The target is a DUF4329 domain-containing protein from Roseovarius, possibly just one domain of it.

Target sequence: MRIIAFLALLAATPSAAPAQTADEIGVARHVLSQAQARSVAENREYCGYIGYTAAGQLATTRPRRGHLNYCQPSWPEGLRVVASWHTHGAYDDNAWSEVPTVNDIRADKGEGINGYVGTPAGRLWFLDTRRMEVRQLCSPGCIPADPRHVMGAEGPIARAYTLRELMRREAAQFP

The binder is a nanobody, starting as: DVQLQASGGGSVQAGGSLRLSCVASQNIFLFDTAGWYRQVPGSQRERVALINDDYGDFAGSVEGRFTISRDNAKNSIYLQMNNLKPEDSAVYYCRAGNRHKYWGQGTQVTVSS

In silico complex, binder last:
Amino acid sequence: MRIIAFLALLAATPSAAPAQTADEIGVARHVLSQAQARSVAENREYCGYIGYTAAGQLATTRPRRGHLNYCQPSWPEGLRVVASWHTHGAYDDNAWSEVPTVNDIRADKGEGINGYVGTPAGRLWFLDTRRMEVRQLCSPGCIPADPRHVMGAEGPIARAYTLRELMRREAAQFP
Amino acid sequence: DVQLQASGGGSVQAGGSLRLSCVASQNIFLFDTAGWYRQVPGSQRERVALINDDYGDFAGSVEGRFTISRDNAKNSIYLQMNNLKPEDSAVYYCRAGNRHKYWGQGTQVTVSS
């Protein structure tokens, strides 16, 4: 009987997302504010990335026009990506568009980055993949809102959700 | 807007099988929860089966007899119903979306003794 010593290759753990900065928040709010009017008018997600150039400057990719409930930006060359951003389209009383989804934060975690989500009410969310939490950075109207948005249409919305709380919230939508 | 089209209902004898299909007009089943509900006249619509990337879930009364599946290339979900019983008779509805509440039109399933 031969004993084969397997050299276990240590799989590189995904790098933790870079720490958030105040400049990053400002860039995210700006790009989401610019995309919001078209996102609302077309009822389509818009998306992109935020990162640093080789010169150390914050930059964003060109906005990609997505779909009703999905947007996949192309991974940029020459940018050290730190976060994604996307919008949630127009107000729809048959939708829960005011809170980031489980899939939103899992996608960012899988890419080793954080995320920003702008909502029809004009909420700005930060998706913290180090802590696996989402939190509102500013109240409704922080970015341009859909004028048709009805406050309270989705019931109570917390300032923050853990991943587990998001999962429970989404399961409760399928009674 | 997104349209869901349910089909595959019909009449069958107890112990028989049926396969329901739900086709979406856009690619909405990718990354989202979807499933099947059923309703008997005079009752509330009840959950039968759900599918997403994390789990499948079934009503206790259908567990082991029903299977849910997804074909993202065809924008479709399916409900395979085996060993059907008269109490499975209902209008069946597909639903999709974690964020959006999309419902299909119903398809009638009738199981005779």

The target's site combines helical residues, including Asn103, Arg106 and Glu170, with Glu45 on a strand and loops bearing Asn69, Trp96 and Phe174. Numbering is sequential along each chain, not an antibody scheme. All structures and effects on binding here come from prediction, not measurement. Every swap is in the binder, and each mutant is built on and compared with the reference, the best design so far.

Q: Asn27 and Ile28 in CDR1 only graze the target's Asn69. What do N27D and I28E do?

A: Predicted affinity is about the same, so the reference stays. Glu28 gains a salt bridge to target Arg44 and hydrogen bonds to His67 and Leu68, perhaps offset by the cost of shedding water.

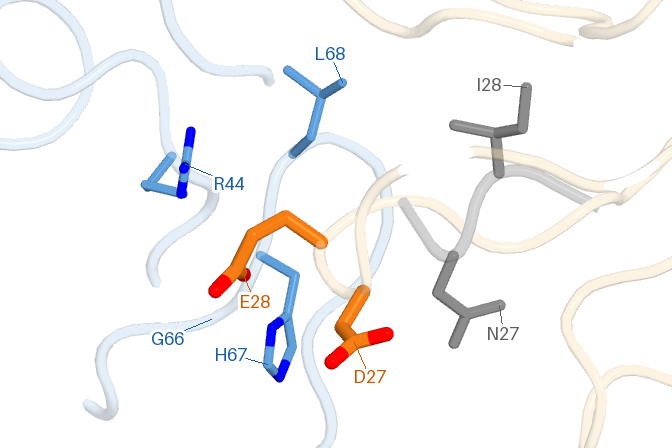
I28E and N27D near target Arg44, His67 and Leu68, the old binder overlaid on the new pose, with old side chains gray, new ones orange and target residues blue. Throughout, dashed lines are the polar contacts of just the one model drawn; a bond that most other predictions lack is treated as absent in the text.

Q: In CDR1, Phe31 bonds through its backbone to target Asn103, and Thr33 rests on Phe174. How do F31Y and T33R fare?

A: The mutant is inferior by the score and is dropped. Its placement is uncertain, so contacts cannot explain why.

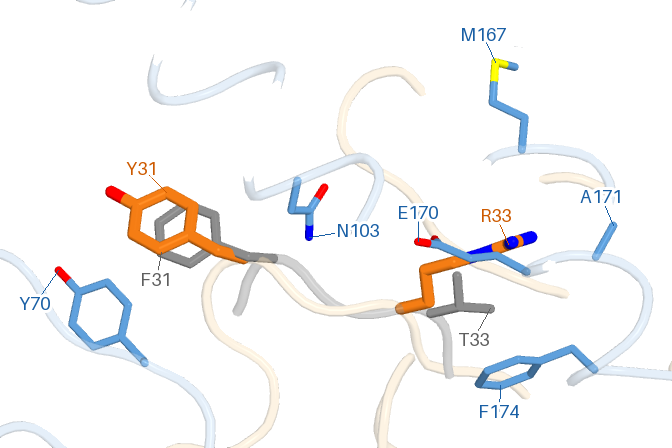
F31Y and T33R with target Asn103, Glu170 and Phe174.

Q: Gly97 in CDR3 hardly reaches the target's Phe174. What happens with G97V?

A: Predicted affinity falls sharply, and Gly97 stays. No reliable pose emerges; valine's branching close to the backbone may suit this spot poorly.

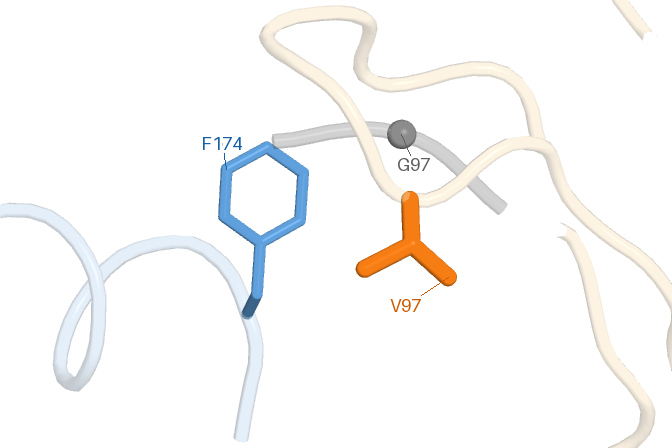
G97V beside target Phe174.

Q: What about G97F, replacing that same glycine near target Phe174?

A: Predicted affinity rises, making this the reference. The pose shifts, and Phe97 packs against target Trp96, Glu170, Gln173 and Phe174. Its ring probably fills space that valine cannot reach. Binder Asp32 also gains a salt bridge to target Arg106, while binder Asp54 loses one.

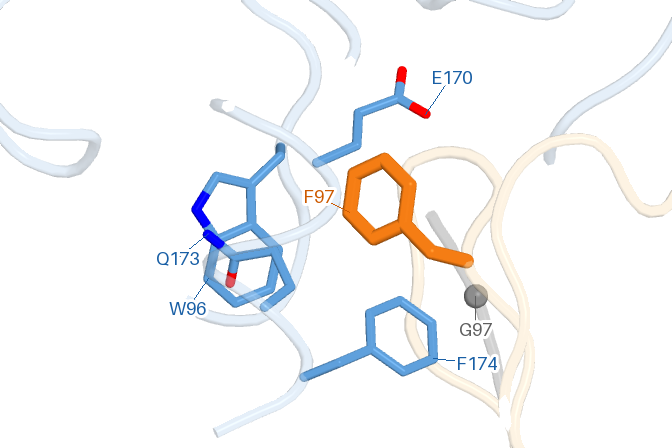
G97F among target Trp96, Glu170, Gln173 and Phe174.

Q: CDR1's Leu30 and Ala34 brush target Asn103 and Phe174, respectively. What follows from L30G and A34L?

A: The predicted effect is negative, and neither is kept. Leu34 finds no lasting partner, and binder Thr33 loses its hydrogen bond to target Glu170. New contacts with the target's N-terminus suggest that CDR1 has rearranged.

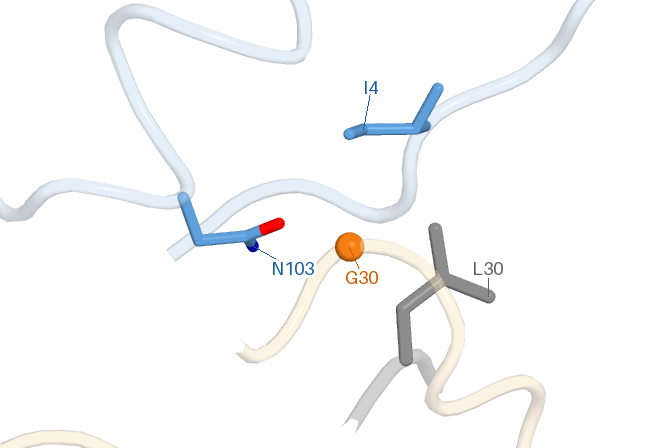
L30G near target Ile4 and Asn103, the old binder overlaid on the new pose.

Q: Thr33 hydrogen-bonds to target Glu170 and packs on it and Phe174, while CDR2's Asp53 touches Met167 and forms a salt bridge with Arg106. What do T33V and D53F bring?

A: This mutant is superior by the score and becomes the reference. Val33 keeps the packing, Phe53 lies against target Arg106, and binder Leu30 and Asp32 gain hydrogen bonds around target Asn103. Nonpolar contact may be worth more here than the lost polar bonds, though neither swap is tested alone.

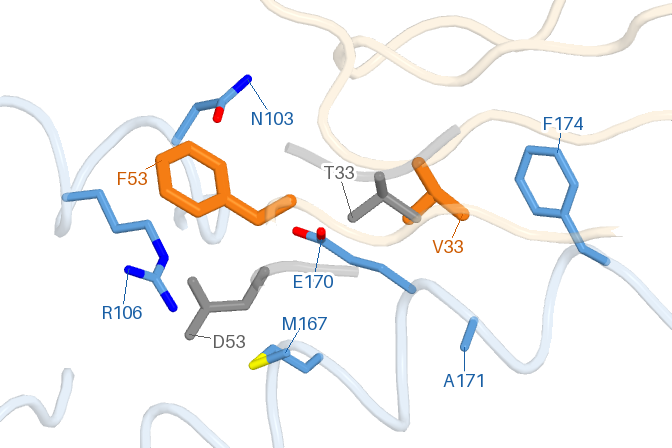
T33V and D53F with target Arg106, Met167, Glu170 and Phe174.

Q: In CDR1, Phe29 leans on target Tyr70, and Gly35 scarcely meets Phe174. How do F29P and G35F compare?

A: Predicted affinity is much lower, so both are discarded. The new residues pack on those same partners, but binder Leu30 and Asp32 lose hydrogen bonds to target Asn103 and Val102, respectively. Proline's rigidity or the added bulk may distort CDR1.

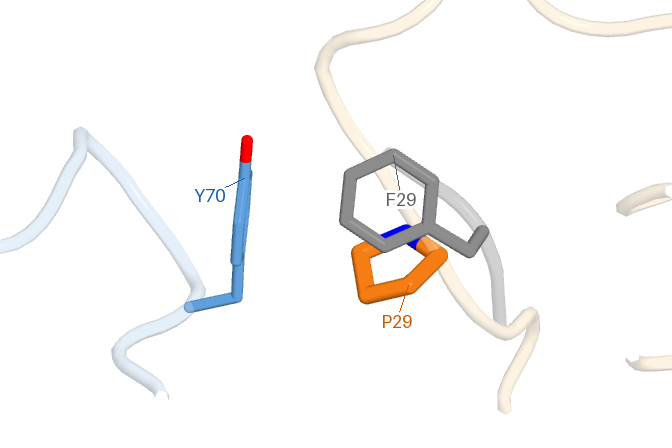
F29P beside target Tyr70.

Q: Phe53 packs against target Arg106, while CDR3's Lys101 bonds through its backbone to Asn94 and touches Trp96. What comes of F53L and K101N?

A: The pair is expected to reduce affinity greatly and is dropped. Leu53 hardly reaches target Arg106, and Asn101 loses lysine's contacts. CDR1 also loses hydrogen bonds, so several losses probably add up.

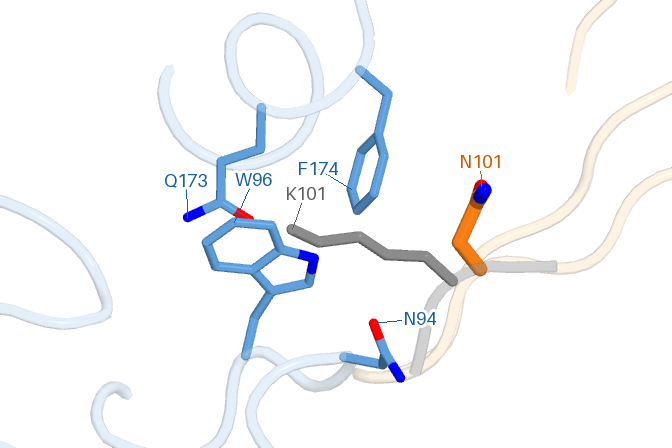
K101N with target Asn94, Trp96, Gln173 and Phe174.

Q: Asn98 in CDR3 bonds through its backbone to target Asn69, and Lys101 holds Asn94 and Trp96. What if N98P and K101R replace them?

A: Predicted affinity falls steeply, leaving the reference unchanged. The pose is too uncertain to interpret, though proline restricts a loop and lacks a backbone hydrogen to donate.

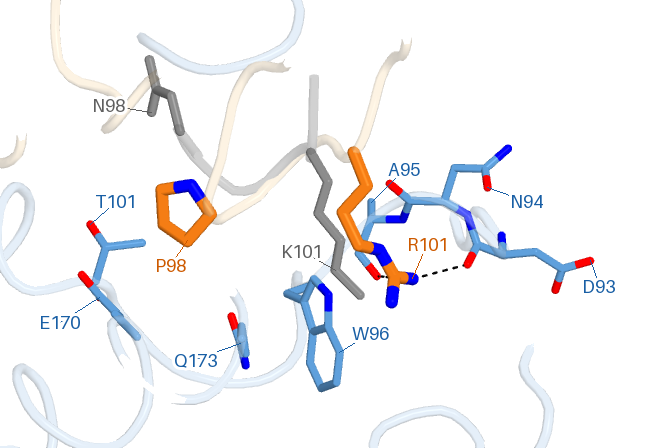
K101R and N98P with target Asn94, Trp96 and Glu170.

Q: Asp32 hydrogen-bonds to target Val102 and Asn103, near the like-charged Glu170, while CDR2's Asn52 bonds to Met167's backbone. What do the longer side chains of D32E and N52Q do?

A: The predicted effect is positive, and both are carried forward. Glu32 adds a hydrogen bond to target Thr101 but loses the one to Val102, and Gln52 keeps its hold on Met167. Extra reach may help, but the contacts offer little explanation.

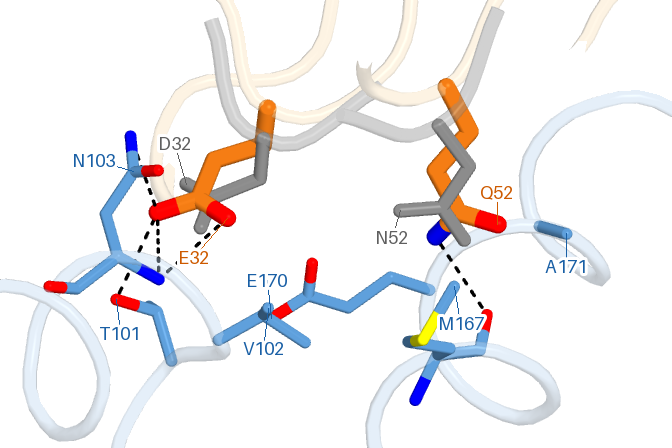
D32E and N52Q with target Thr101, Asn103, Met167 and Glu170.

Q: Glu32 bonds to target Thr101 and Asn103, while CDR2's Phe58 has no regular partner. What results from E32D and F58Y?

A: Predicted affinity barely changes, and the reference stands. Asp32 retains target Asn103 without Thr101, and Tyr58 finds no steady contact. Either acid seems acceptable at position 32.

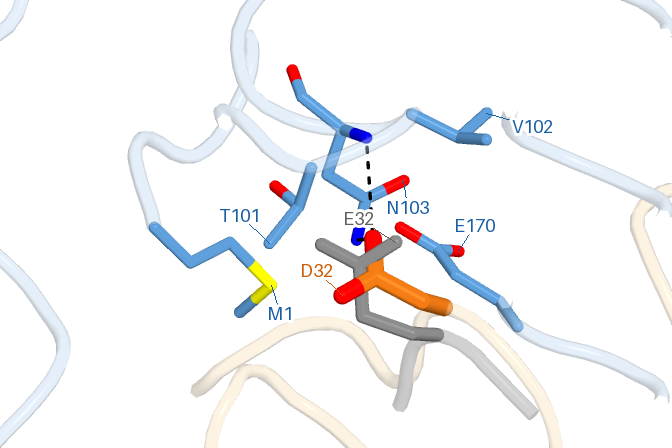
E32D with target Thr101, Asn103 and Glu170.

Q: Ala34 skims target Phe174, and Lys101 now hydrogen-bonds to Asn94 and Gln173. How do A34S and K101R perform?

A: Predicted affinity is lower, so neither is adopted. Ser34 remains marginal, while Arg101 packs on target Trp96 without lysine's hydrogen bonds, a plausible cause.

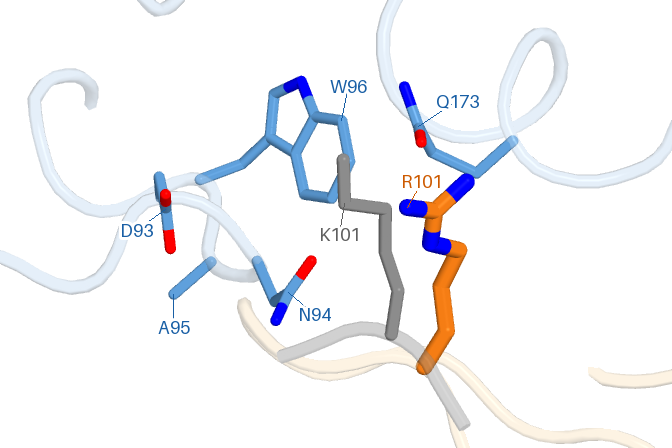
K101R with target Asn94, Trp96 and Gln173.

Q: Arg99 in CDR3 forms a salt bridge with target Glu45 and hydrogen bonds to Leu68, His88, Trp96 and Ser97. What does R99Y do?

A: The mutant is far inferior by the score, and Arg99 stays. Tyr99 packs widely and hydrogen-bonds to target Glu45, but is uncharged. This pocket probably favors arginine's positive charge and multiple hydrogen-bond donors.

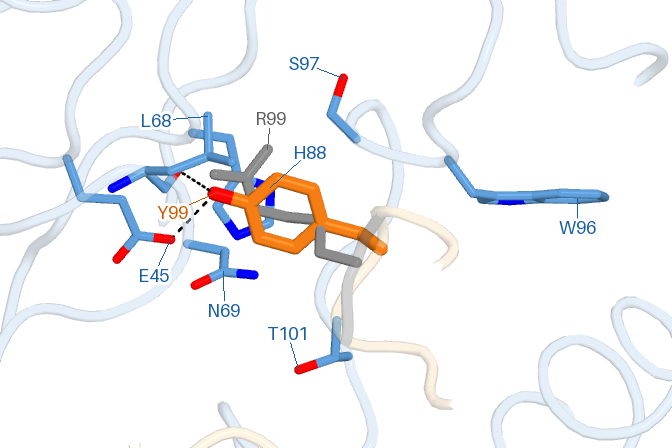
R99Y among target Glu45, Leu68, His88 and Trp96.

Q: CDR1's Gln26 hydrogen-bonds to target Asn69, and Arg99 pairs with Glu45. What happens with Q26V and R99F?

A: A large fall in predicted affinity rules the pair out. Val26 loses contact, and Phe99 packs in the pocket without engaging target Glu45. This fits the need for charge inferred from tyrosine, although Q26V may contribute.

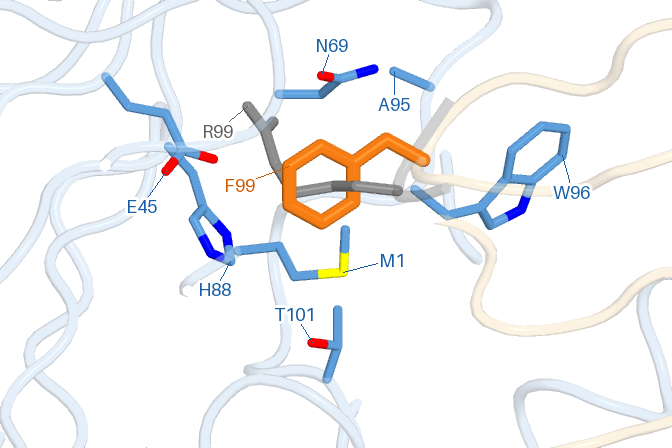
R99F among target Glu45, Asn69, His88 and Trp96.

Q: Phe29 now lacks a steady partner, while CDR3's Arg95 bonds to the backbone of target Gln173 and packs on Phe174. What about F29A and R95K?

A: Together they are expected to enhance affinity, and both are kept. Lys95 preserves arginine's contacts, and Ala29 grazes target Asn103. Binder Asn98, Arg99 and His100 gain contacts, while Lys101 loses its bonds to target Asn94. CDR3 may settle better, but neither swap can be credited alone.

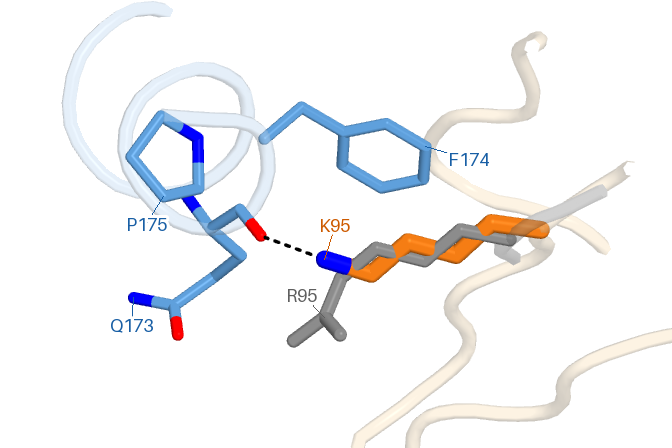
R95K beside target Gln173, Phe174 and Pro175.

This last reference is the overall best, far superior to the start by the score, with a confidently predicted interface. It carries F29A, D32E, T33V, N52Q, D53F, R95K and G97F.

Final sequence: DVQLQASGGGSVQAGGSLRLSCVASQNIALFEVAGWYRQVPGSQRERVALIQFDYGDFAGSVEGRFTISRDNAKNSIYLQMNNLKPEDSAVYYCKAFNRHKYWGQGTQVTVSS

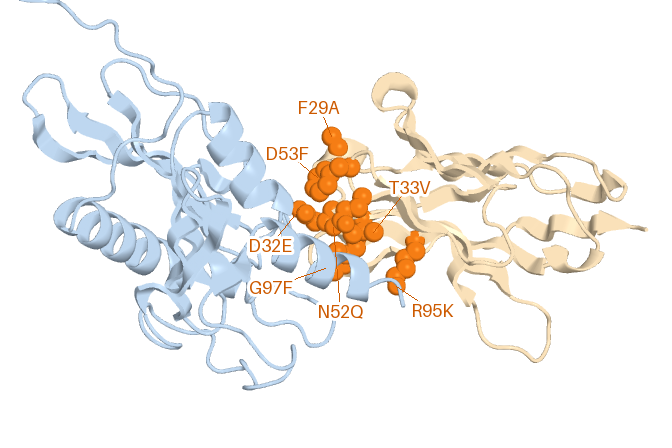
The final complex, target pale blue and binder pale orange, with side chains that differ from the start as orange spheres.

For this target, the predictions favor arginine at binder position 99, paired with target Glu45, and phenylalanine at 97, between target Trp96 and Phe174. These two have the clearest evidence. Combined swaps also support valine at 33 against target Phe174, an aromatic ring at 53 against Arg106, either acid at 32 by Asn103, glutamine at 52 by Met167, and lysines at 95 and 101 by Gln173. Binder Tyr37, Arg47 and Leu50, never varied, also surround target Phe174.

The predictions disfavor valine at 97 and uncharged rings at 99 and, less certainly, prolines at 29 or 98, added bulk at 34 or 35, and replacing Lys101.